The target was immunity protein 21 of a polymorphic toxin system: MIDADHGQFYLQDFPAYDDWMATHAMDPNLPPAGWTHEAVHIHRIGVEAHSISVGTARDDLVESLINVHASAPVLEPSAEHVVEADLDVPNGELTVYSPGVDPAEGPTLTVPAVLLRARVSYVPSEPPDIVTNGGPGDHFLYRIDLWPTGQAREVAILRQGPDPWAG

The starting design was an 89-residue minibinder: MPEYKRTAEEAFRFLAPKAIEIGLQIKFNGDLIIDAIFEKPDGFYMLRIHFYVDDTVTLQVIYLPTDELLVSRDMSLKEFKKLLKKAMQ

Co-folded model of the target and the binder:
Amino acid sequence: MIDADHGQFYLQDFPAYDDWMATHAMDPNLPPAGWTHEAVHIHRIGVEAHSISVGTARDDLVESLINVHASAPVLEPSAEHVVEADLDVPNGELTVYSPGVDPAEGPTLTVPAVLLRARVSYVPSEPPDIVTNGGPGDHFLYRIDLWPTGQAREVAILRQGPDPWAG
Amino acid sequence: MPEYKRTAEEAFRFLAPKAIEIGLQIKFNGDLIIDAIFEKPDGFYMLRIHFYVDDTVTLQVIYLPTDELLVSRDMSLKEFKKLLKKAMQ
Repeated sequence: MIDADHGQFYLQDFPAYDDWMATHAMDPNLPPAGWTHEAVHIHRIGVEAHSISVGTARDDLVESLINVHASAPVLEPSAEHVVEADLDVPNGELTVYSPGVDPAEGPTLTVPAVLLRARVSYVPSEPPDIVTNGGPGDHFLYRIDLWPTGQAREVAILRQGPDPWAG
Repeated sequence: MPEYKRTAEEAFRFLAPKAIEIGLQIKFNGDLIIDAIFEKPDGFYMLRIHFYVDDTVTLQVIYLPTDELLVSRDMSLKEFKKLLKKAMQ
């Protein structure tokens, strides 16, 4: 299970991200981390070097499905929100974990050690039977589709869902 | 790290270069499901491996697109590890 603490979970090449963070701490001119206003309210993902944070807007357990493809799959027709971003994974290993959890405890998946395009799809789901914490977000299956890309691209919204933080 | 998670990581690493598509589902209750798709001359097949938090494993072979279940076998995590080790030889 993924406990989306602070309303998020991570998709990271953790050793690369850890090295990047060490470099970031030594460079006072680097911009702040990836949770800009646009990332919170529009993209619903935070993008950093070697890391995508998926915004769940709930502090509770979430289910995810992470697929590795040779090329872009067909869009999930039932998804309410769909966003794409690049994810650079130079070590070819992707760790799935959340704030406050040791990344060694999360599953690590073997992926191509190249620049990947990641599509994050928020697929409406029933609330879990397990006791959950609260938040303004609905319940989703978080489908993440990864495939090699030959060219860097910006964050792209393929389907815009409601902003859970509006109001 | 729980043993079933470590075994799932090892299985994913073994299957990923052989499959045309592979995925990992992380269930609410902590179960892990690997779906690996293979292309054969007569169509696509999915190998599904369900790792339960209680250290049992269900291994299935499904013919796509009809979703026909060709094989379903329940075993312990220990039995699965032996099968995986043998397949890796």

The site had two adjoining parts. Binder strand 1 paired with a target strand through backbone hydrogen bonds to S64, I66 and V68, while binder helix 1 lay over target P107 to T110 and reached E93. All structures and effects here came from comparing computed models of the complex, and none was measured. Each variant was made from the best design so far, called the parent, and replaced it only when predicted to bind better.

## Variant 1: F28R

Binder F28, in the loop after strand 1, rested against target L61 and P128. Against the parent, F28R was predicted to lose heavily on binding. The variant could not be placed reliably on the target. Arginine probably suited this nonpolar patch poorly, bringing a charge where an aromatic ring had fitted.

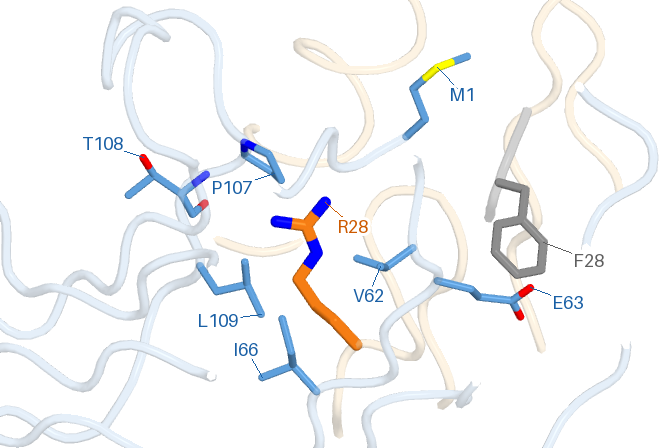
F28R overlaid on the parent's pose, with the old side chain gray, the new one orange, and target residues including V62, E63 and P107 blue. Only one of the repeated predictions is pictured each time, with dashes for its possible hydrogen bonds; the discussion ignores those that don't recur across predictions.

## Variant 2: Q25N

Binder Q25, on strand 1, hydrogen-bonded to target E63 and touched L65. After Q25N, the predicted affinity was about the same, and Q25 stayed. Asparagine kept both interactions, suggesting that an amide one carbon shorter could do the same job.

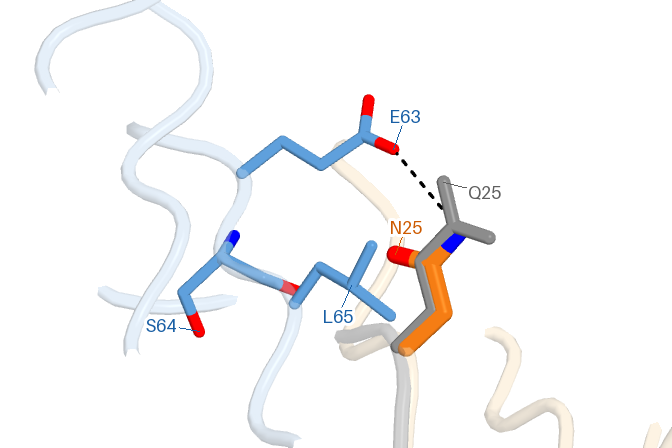
Q25N beside target E63, S64 and L65.

## Variant 3: L24Q

Binder L24, on strand 1, paired its backbone with target I66 and laid its side chain against P107 and L109. In short, the prediction for L24Q was far worse. No dependable binding arrangement emerged. Glutamine could in principle make the same backbone bond, so the likely cause was a polar amide in a hydrophobic contact.

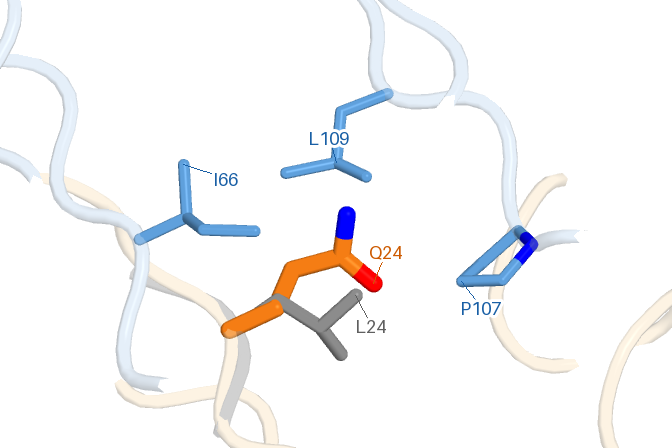
L24Q superimposed on the parent's pose, with target I66, P107 and L109.

## Variant 4: K27G

Binder K27, at the end of strand 1, lay along target E63 and formed a salt bridge with it. The K27G variant was expected to lose a great deal of affinity. Its position on the target was uncertain. Glycine removed the charge and packing and may also have loosened the strand, effects this variant could not separate.

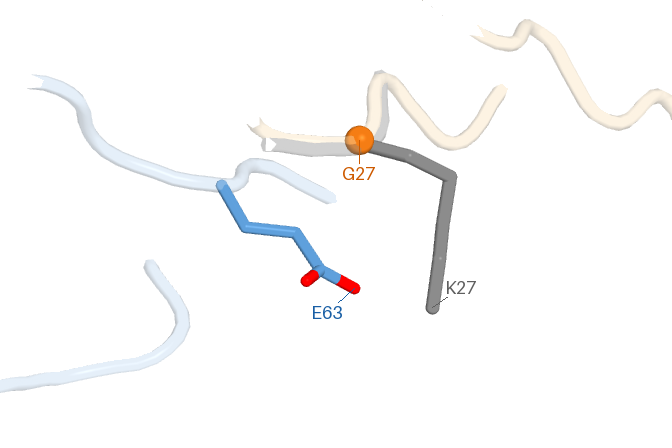
K27G laid onto the parent's pose next to target E63.

## Variant 5: E9T

Binder E9, in helix 1, contacted target P107 and T108 and hydrogen-bonded to the T108 backbone. Modelled binding for E9T seemed much stronger than for the parent, and the change was carried forward.

Threonine still touched T108, though without the hydrogen bond or the P107 contact in this model. Elsewhere, binder M1 gained packing and a backbone hydrogen bond with target E105, and binder A16 met target T110. The shorter, uncharged side chain may have let the helix settle more closely along the target.

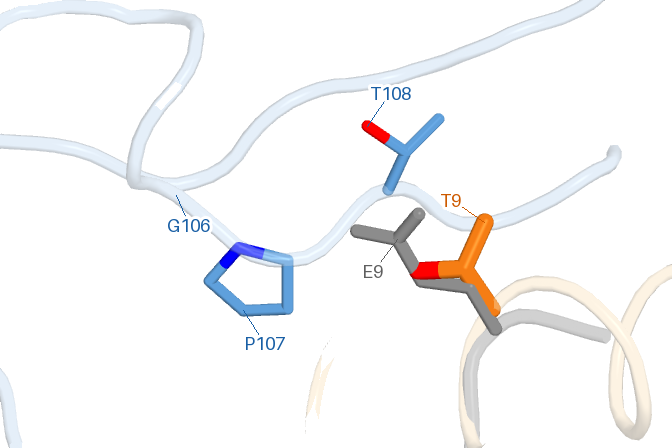
E9T with target G106, P107 and T108.

## Variant 6: I26H

Binder I26, on strand 1, sat among target I2, V96 and P107, with its backbone bonded to S64. When it was changed by I26H, what followed was a large predicted impairment of binding.

Histidine kept the backbone bond and added a hydrogen bond to S64, but lost the hydrophobic contacts. Binder F28 gained contact with target E63, while binder E21 lost its hydrogen bond to target H69. The new polar interaction apparently could not make up for the lost nonpolar packing.

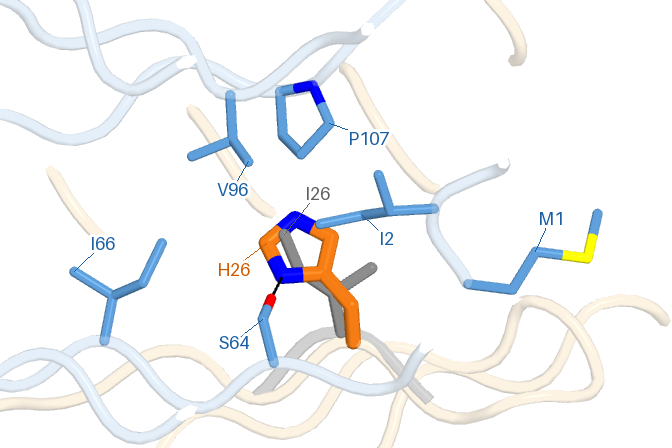
I26H among target M1, I2, S64, I66, V96 and P107.

## Variant 7: F28R

In the parent now carrying T9, binder F28 still leaned on target L61 and P128. Against this parent, F28R was computed to lose by a wide margin. Again the model found no convincing placement, so the gain at the helix did not seem to make arginine tolerable in this loop.

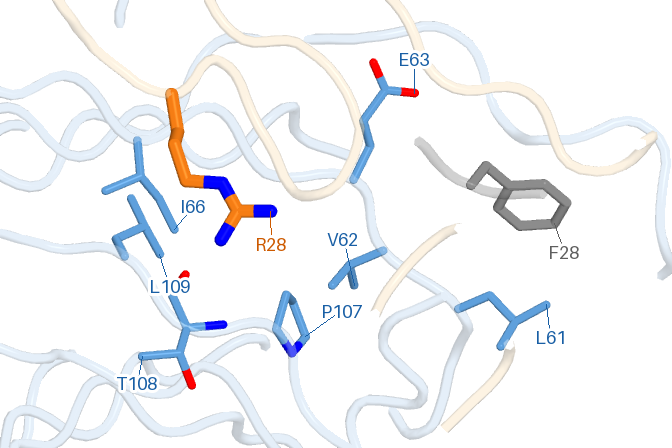
F28R overlaid on the parent's pose near target L61, V62, E63 and P107.

## Variant 8: A16Q

Binder A16, in helix 1, set its methyl group against target T110. After A16Q, the computed affinity was far lower. The complex was too uncertain to assign contacts. Glutamine is generally comfortable in helices, so lack of room at the interface was the more plausible problem.

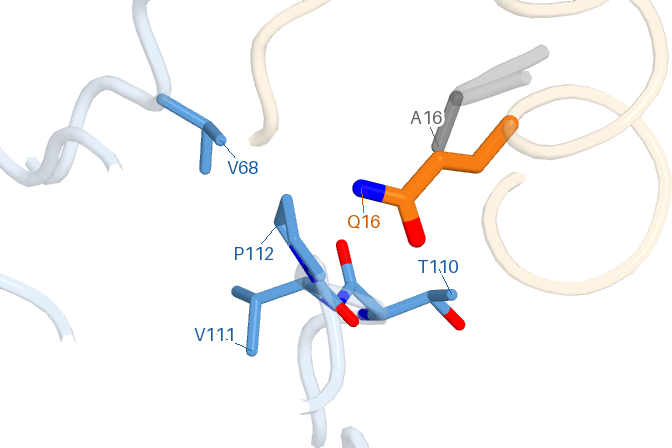
A16Q placed on the parent's pose, with target V68, T110, V111 and P112.

## Variant 9: L32E

Binder L32, on strand 2, only grazed target P107. Put briefly, L32E was predicted to be much worse. No reliable complex formed in the model, and the faint original contact did not explain so large an effect. Leucine may have supported the binder's own fold, or glutamate may have brought a charge too near the nonpolar interface.

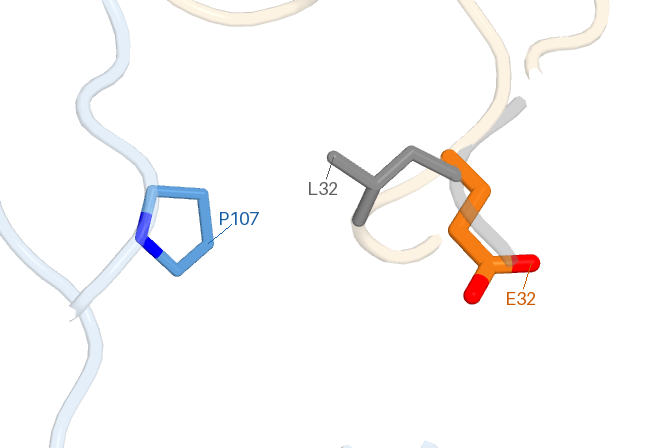
L32E superimposed on the parent's pose beside target P107.

## Variant 10: R13Y

Binder R13, in helix 1, formed a salt bridge with target E93. The R13Y variant was expected to give up much of the parent's affinity. Its docking was unresolved. Tyrosine could not replace the positive charge, which probably helped hold the helix in place.

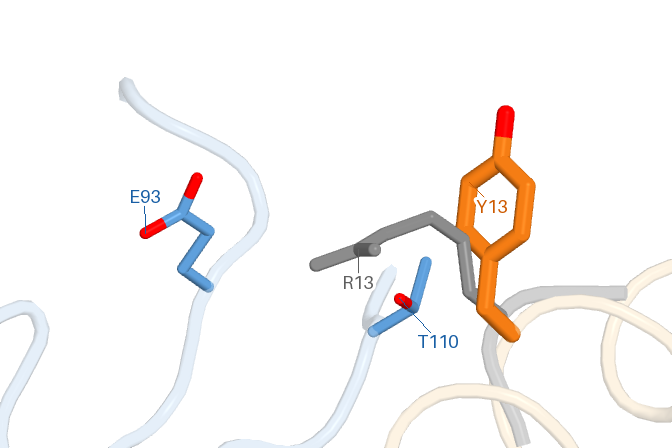
R13Y with target E93 and T110.

## Variant 11: A16Y

A16Y put an aromatic ring in binder helix 1, where alanine had touched target T110. Predicted binding seemed far weaker than for the parent. The model gave no trustworthy arrangement. Since both a flexible amide and a ring had fared badly here, size was the likeliest shared cause.

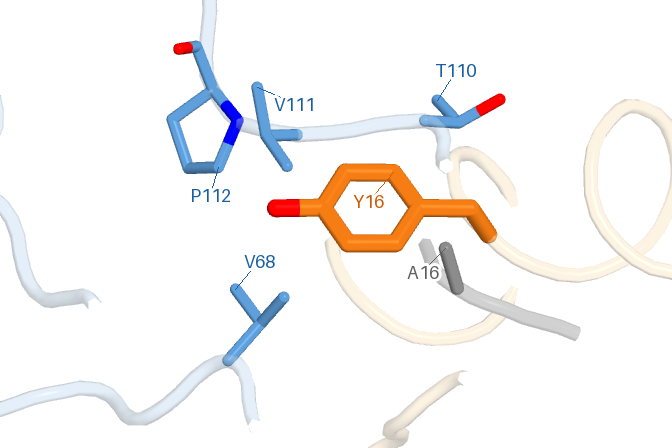
A16Y laid onto the parent's pose, with target V68, T110, V111 and P112.

## Variant 12: L24N

Binder L24 still lay against target P107 and L109, its backbone paired with I66. The binder was changed by L24N, and a severe impairment of predicted binding followed. As with glutamine, no placement could be trusted. Amides of either length had now done poorly, pointing to a need for a hydrophobic side chain.

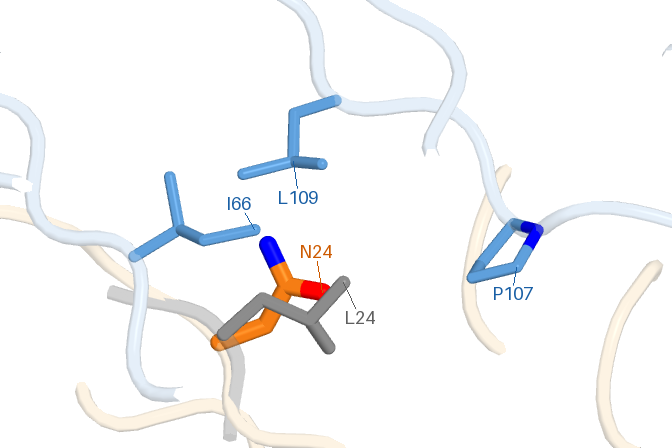
L24N overlaid on the parent's pose near target I66, P107 and L109.

## Variant 13: N29R

Binder N29, in the loop after strand 1, made only glancing contact with target M1. Against the parent, N29R was predicted roughly to tie, and it was not kept. Arginine reached target I130, but this peripheral contact may have been worth no more than the cost of restraining a long side chain.

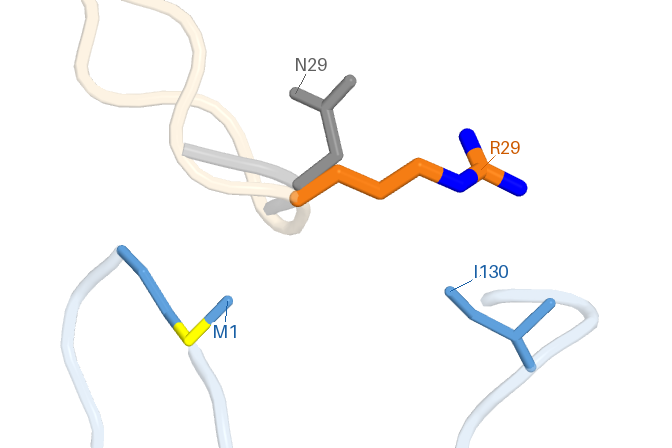
N29R with target M1 and I130.

## Variant 14: F12H

Binder F12, in helix 1, rested on target L109 and T110. After F12H, the modelled affinity was higher, and this variant became the parent.

Histidine kept both contacts and added a hydrogen bond to the T110 backbone, although binder L24 lost touch with target P107. The imidazole probably suited this spot because it offered a flat ring for packing along with a nitrogen for the target's backbone.

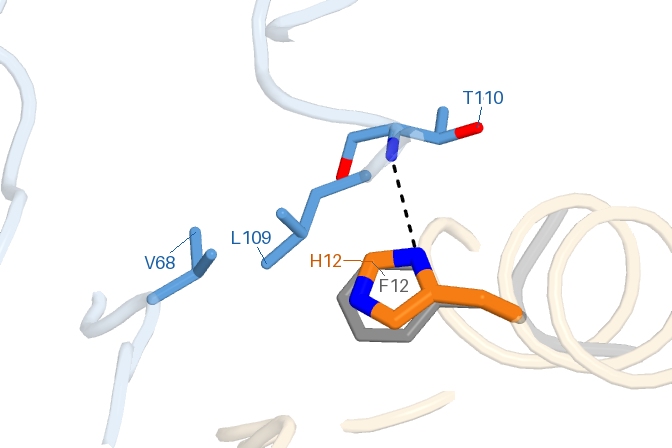
F12H beside target V68, L109 and T110.

## Variant 15: Q25R

In this parent, binder Q25 hydrogen-bonded to target E63 from strand 1. In a word, the prediction for Q25R was better, and the change joined E9T and F12H.

Arginine lay along target E63 and L65 and formed a salt bridge with E63, while binder K27 lost its own bridge to that residue. Position 25 may have been the better place from which to meet the acid, since the long side chain could also cover L65.

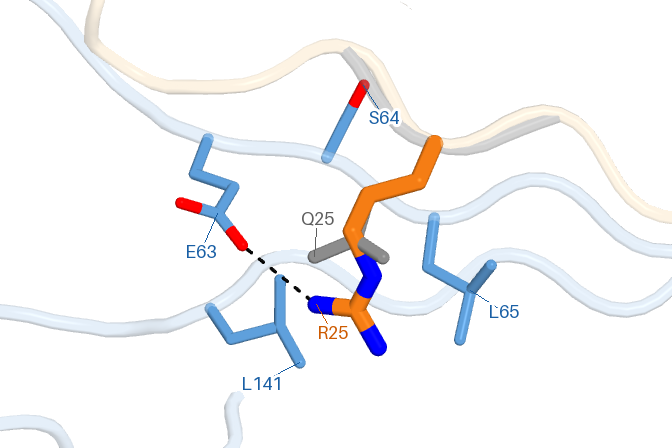
Q25R with target E63, S64, L65 and L141.

## Variant 16: P2Y

Binder P2, in the N-terminal loop, just brushed target E105. The P2Y variant was expected to keep about the parent's affinity, so proline stayed. Tyrosine engaged E105 no more closely, which probably explained the indifference. Binder L24 regained contact with target P107, without evident benefit.

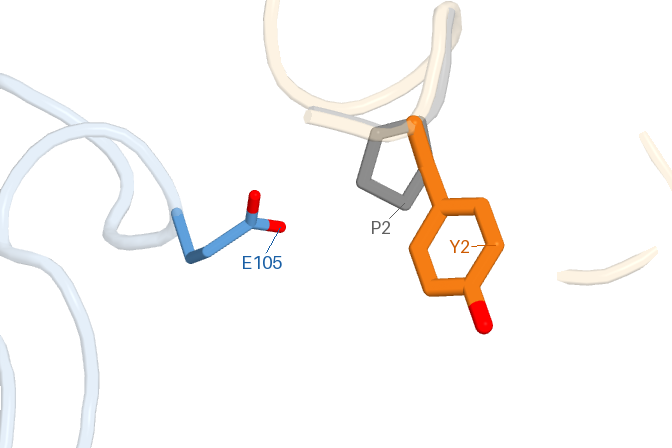
P2Y near target E105.

## Variant 17: I20V

Binder I20, on strand 1, scarcely reached target A70. Computed binding for I20V seemed level with the parent, which was retained. Valine was similarly marginal to A70, and binder F28 lost a contact it had by then made with target V62. Both side chains are branched and favor strands, so they likely served equally well.

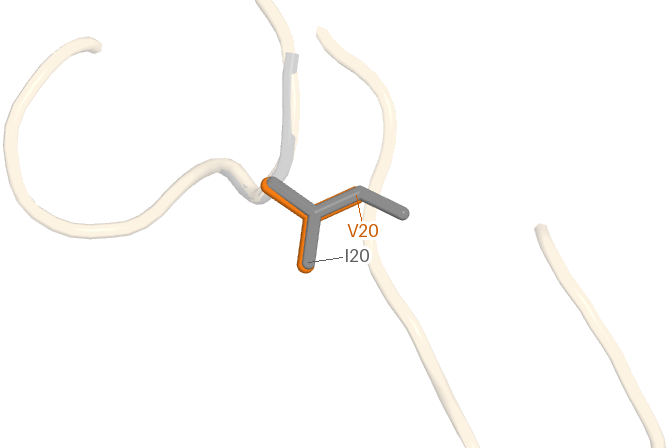
I20V, with no target residue close enough to be drawn.

## Variant 18: R25G

Binder R25 stretched across target E63 and L65 and paired its charge with E63. When it was changed by R25G, predicted binding was impaired, and arginine stayed.

Glycine only skimmed target S64 and L65. Binder K27 recovered its salt bridge with E63, but the parent's hydrogen bonds from binder T9 to the target T108 backbone and from binder E21 to target H69 were lost. Lysine apparently could not compensate for the missing arginine, and a more flexible strand may have added to the cost.

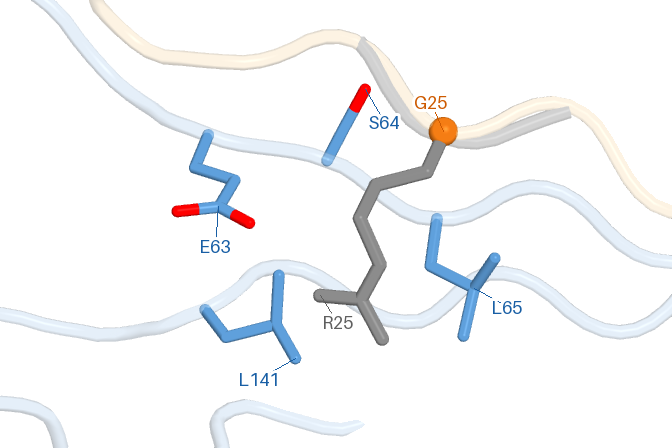
R25G beside target E63, S64, L65 and L141.

## The final design

The best design was E9T+F12H+Q25R, predicted to bind far better than the start, with a confidently modelled interface.

Its sequence was: MPEYKRTATEAHRFLAPKAIEIGLRIKFNGDLIIDAIFEKPDGFYMLRIHFYVDDTVTLQVIYLPTDELLVSRDMSLKEFKKLLKKAMQ

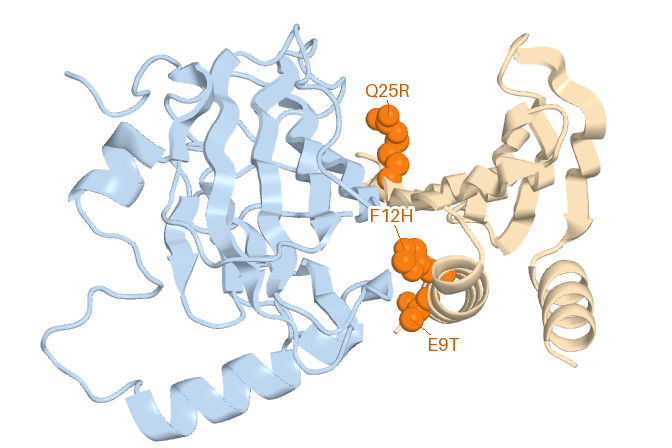
The whole final complex, with the target pale blue, the binder pale orange, and the side chains from E9T+F12H+Q25R as orange spheres.

## What the target wanted

The predictions favored a binder strand whose I22, L24 and I26 paired backbones with target V68, I66 and S64. Hydrophobic side chains appeared to anchor it, with binder L24 against target L109, I26 among target M1, I2, V96 and P107, and F28 against target L61, V62 and P128. Arginine was the best residue tried at binder position 25, where it met target E63 and L65.

Along the binder helix, the models favored compact threonine at 9 and histidine at 12, hydrogen-bonded in the final complex to the backbones of target T108 and T110. They also favored positively charged R13 opposite target E93 and small A16 against target T110. The changes tried at peripheral binder positions 2, 20 and 29 made little difference.

The predictions argued against polar or charged replacements at binder positions 24, 26, 28 and 32, bulk at 16, loss of the arginine at 13, and glycine at strand positions 25 and 27.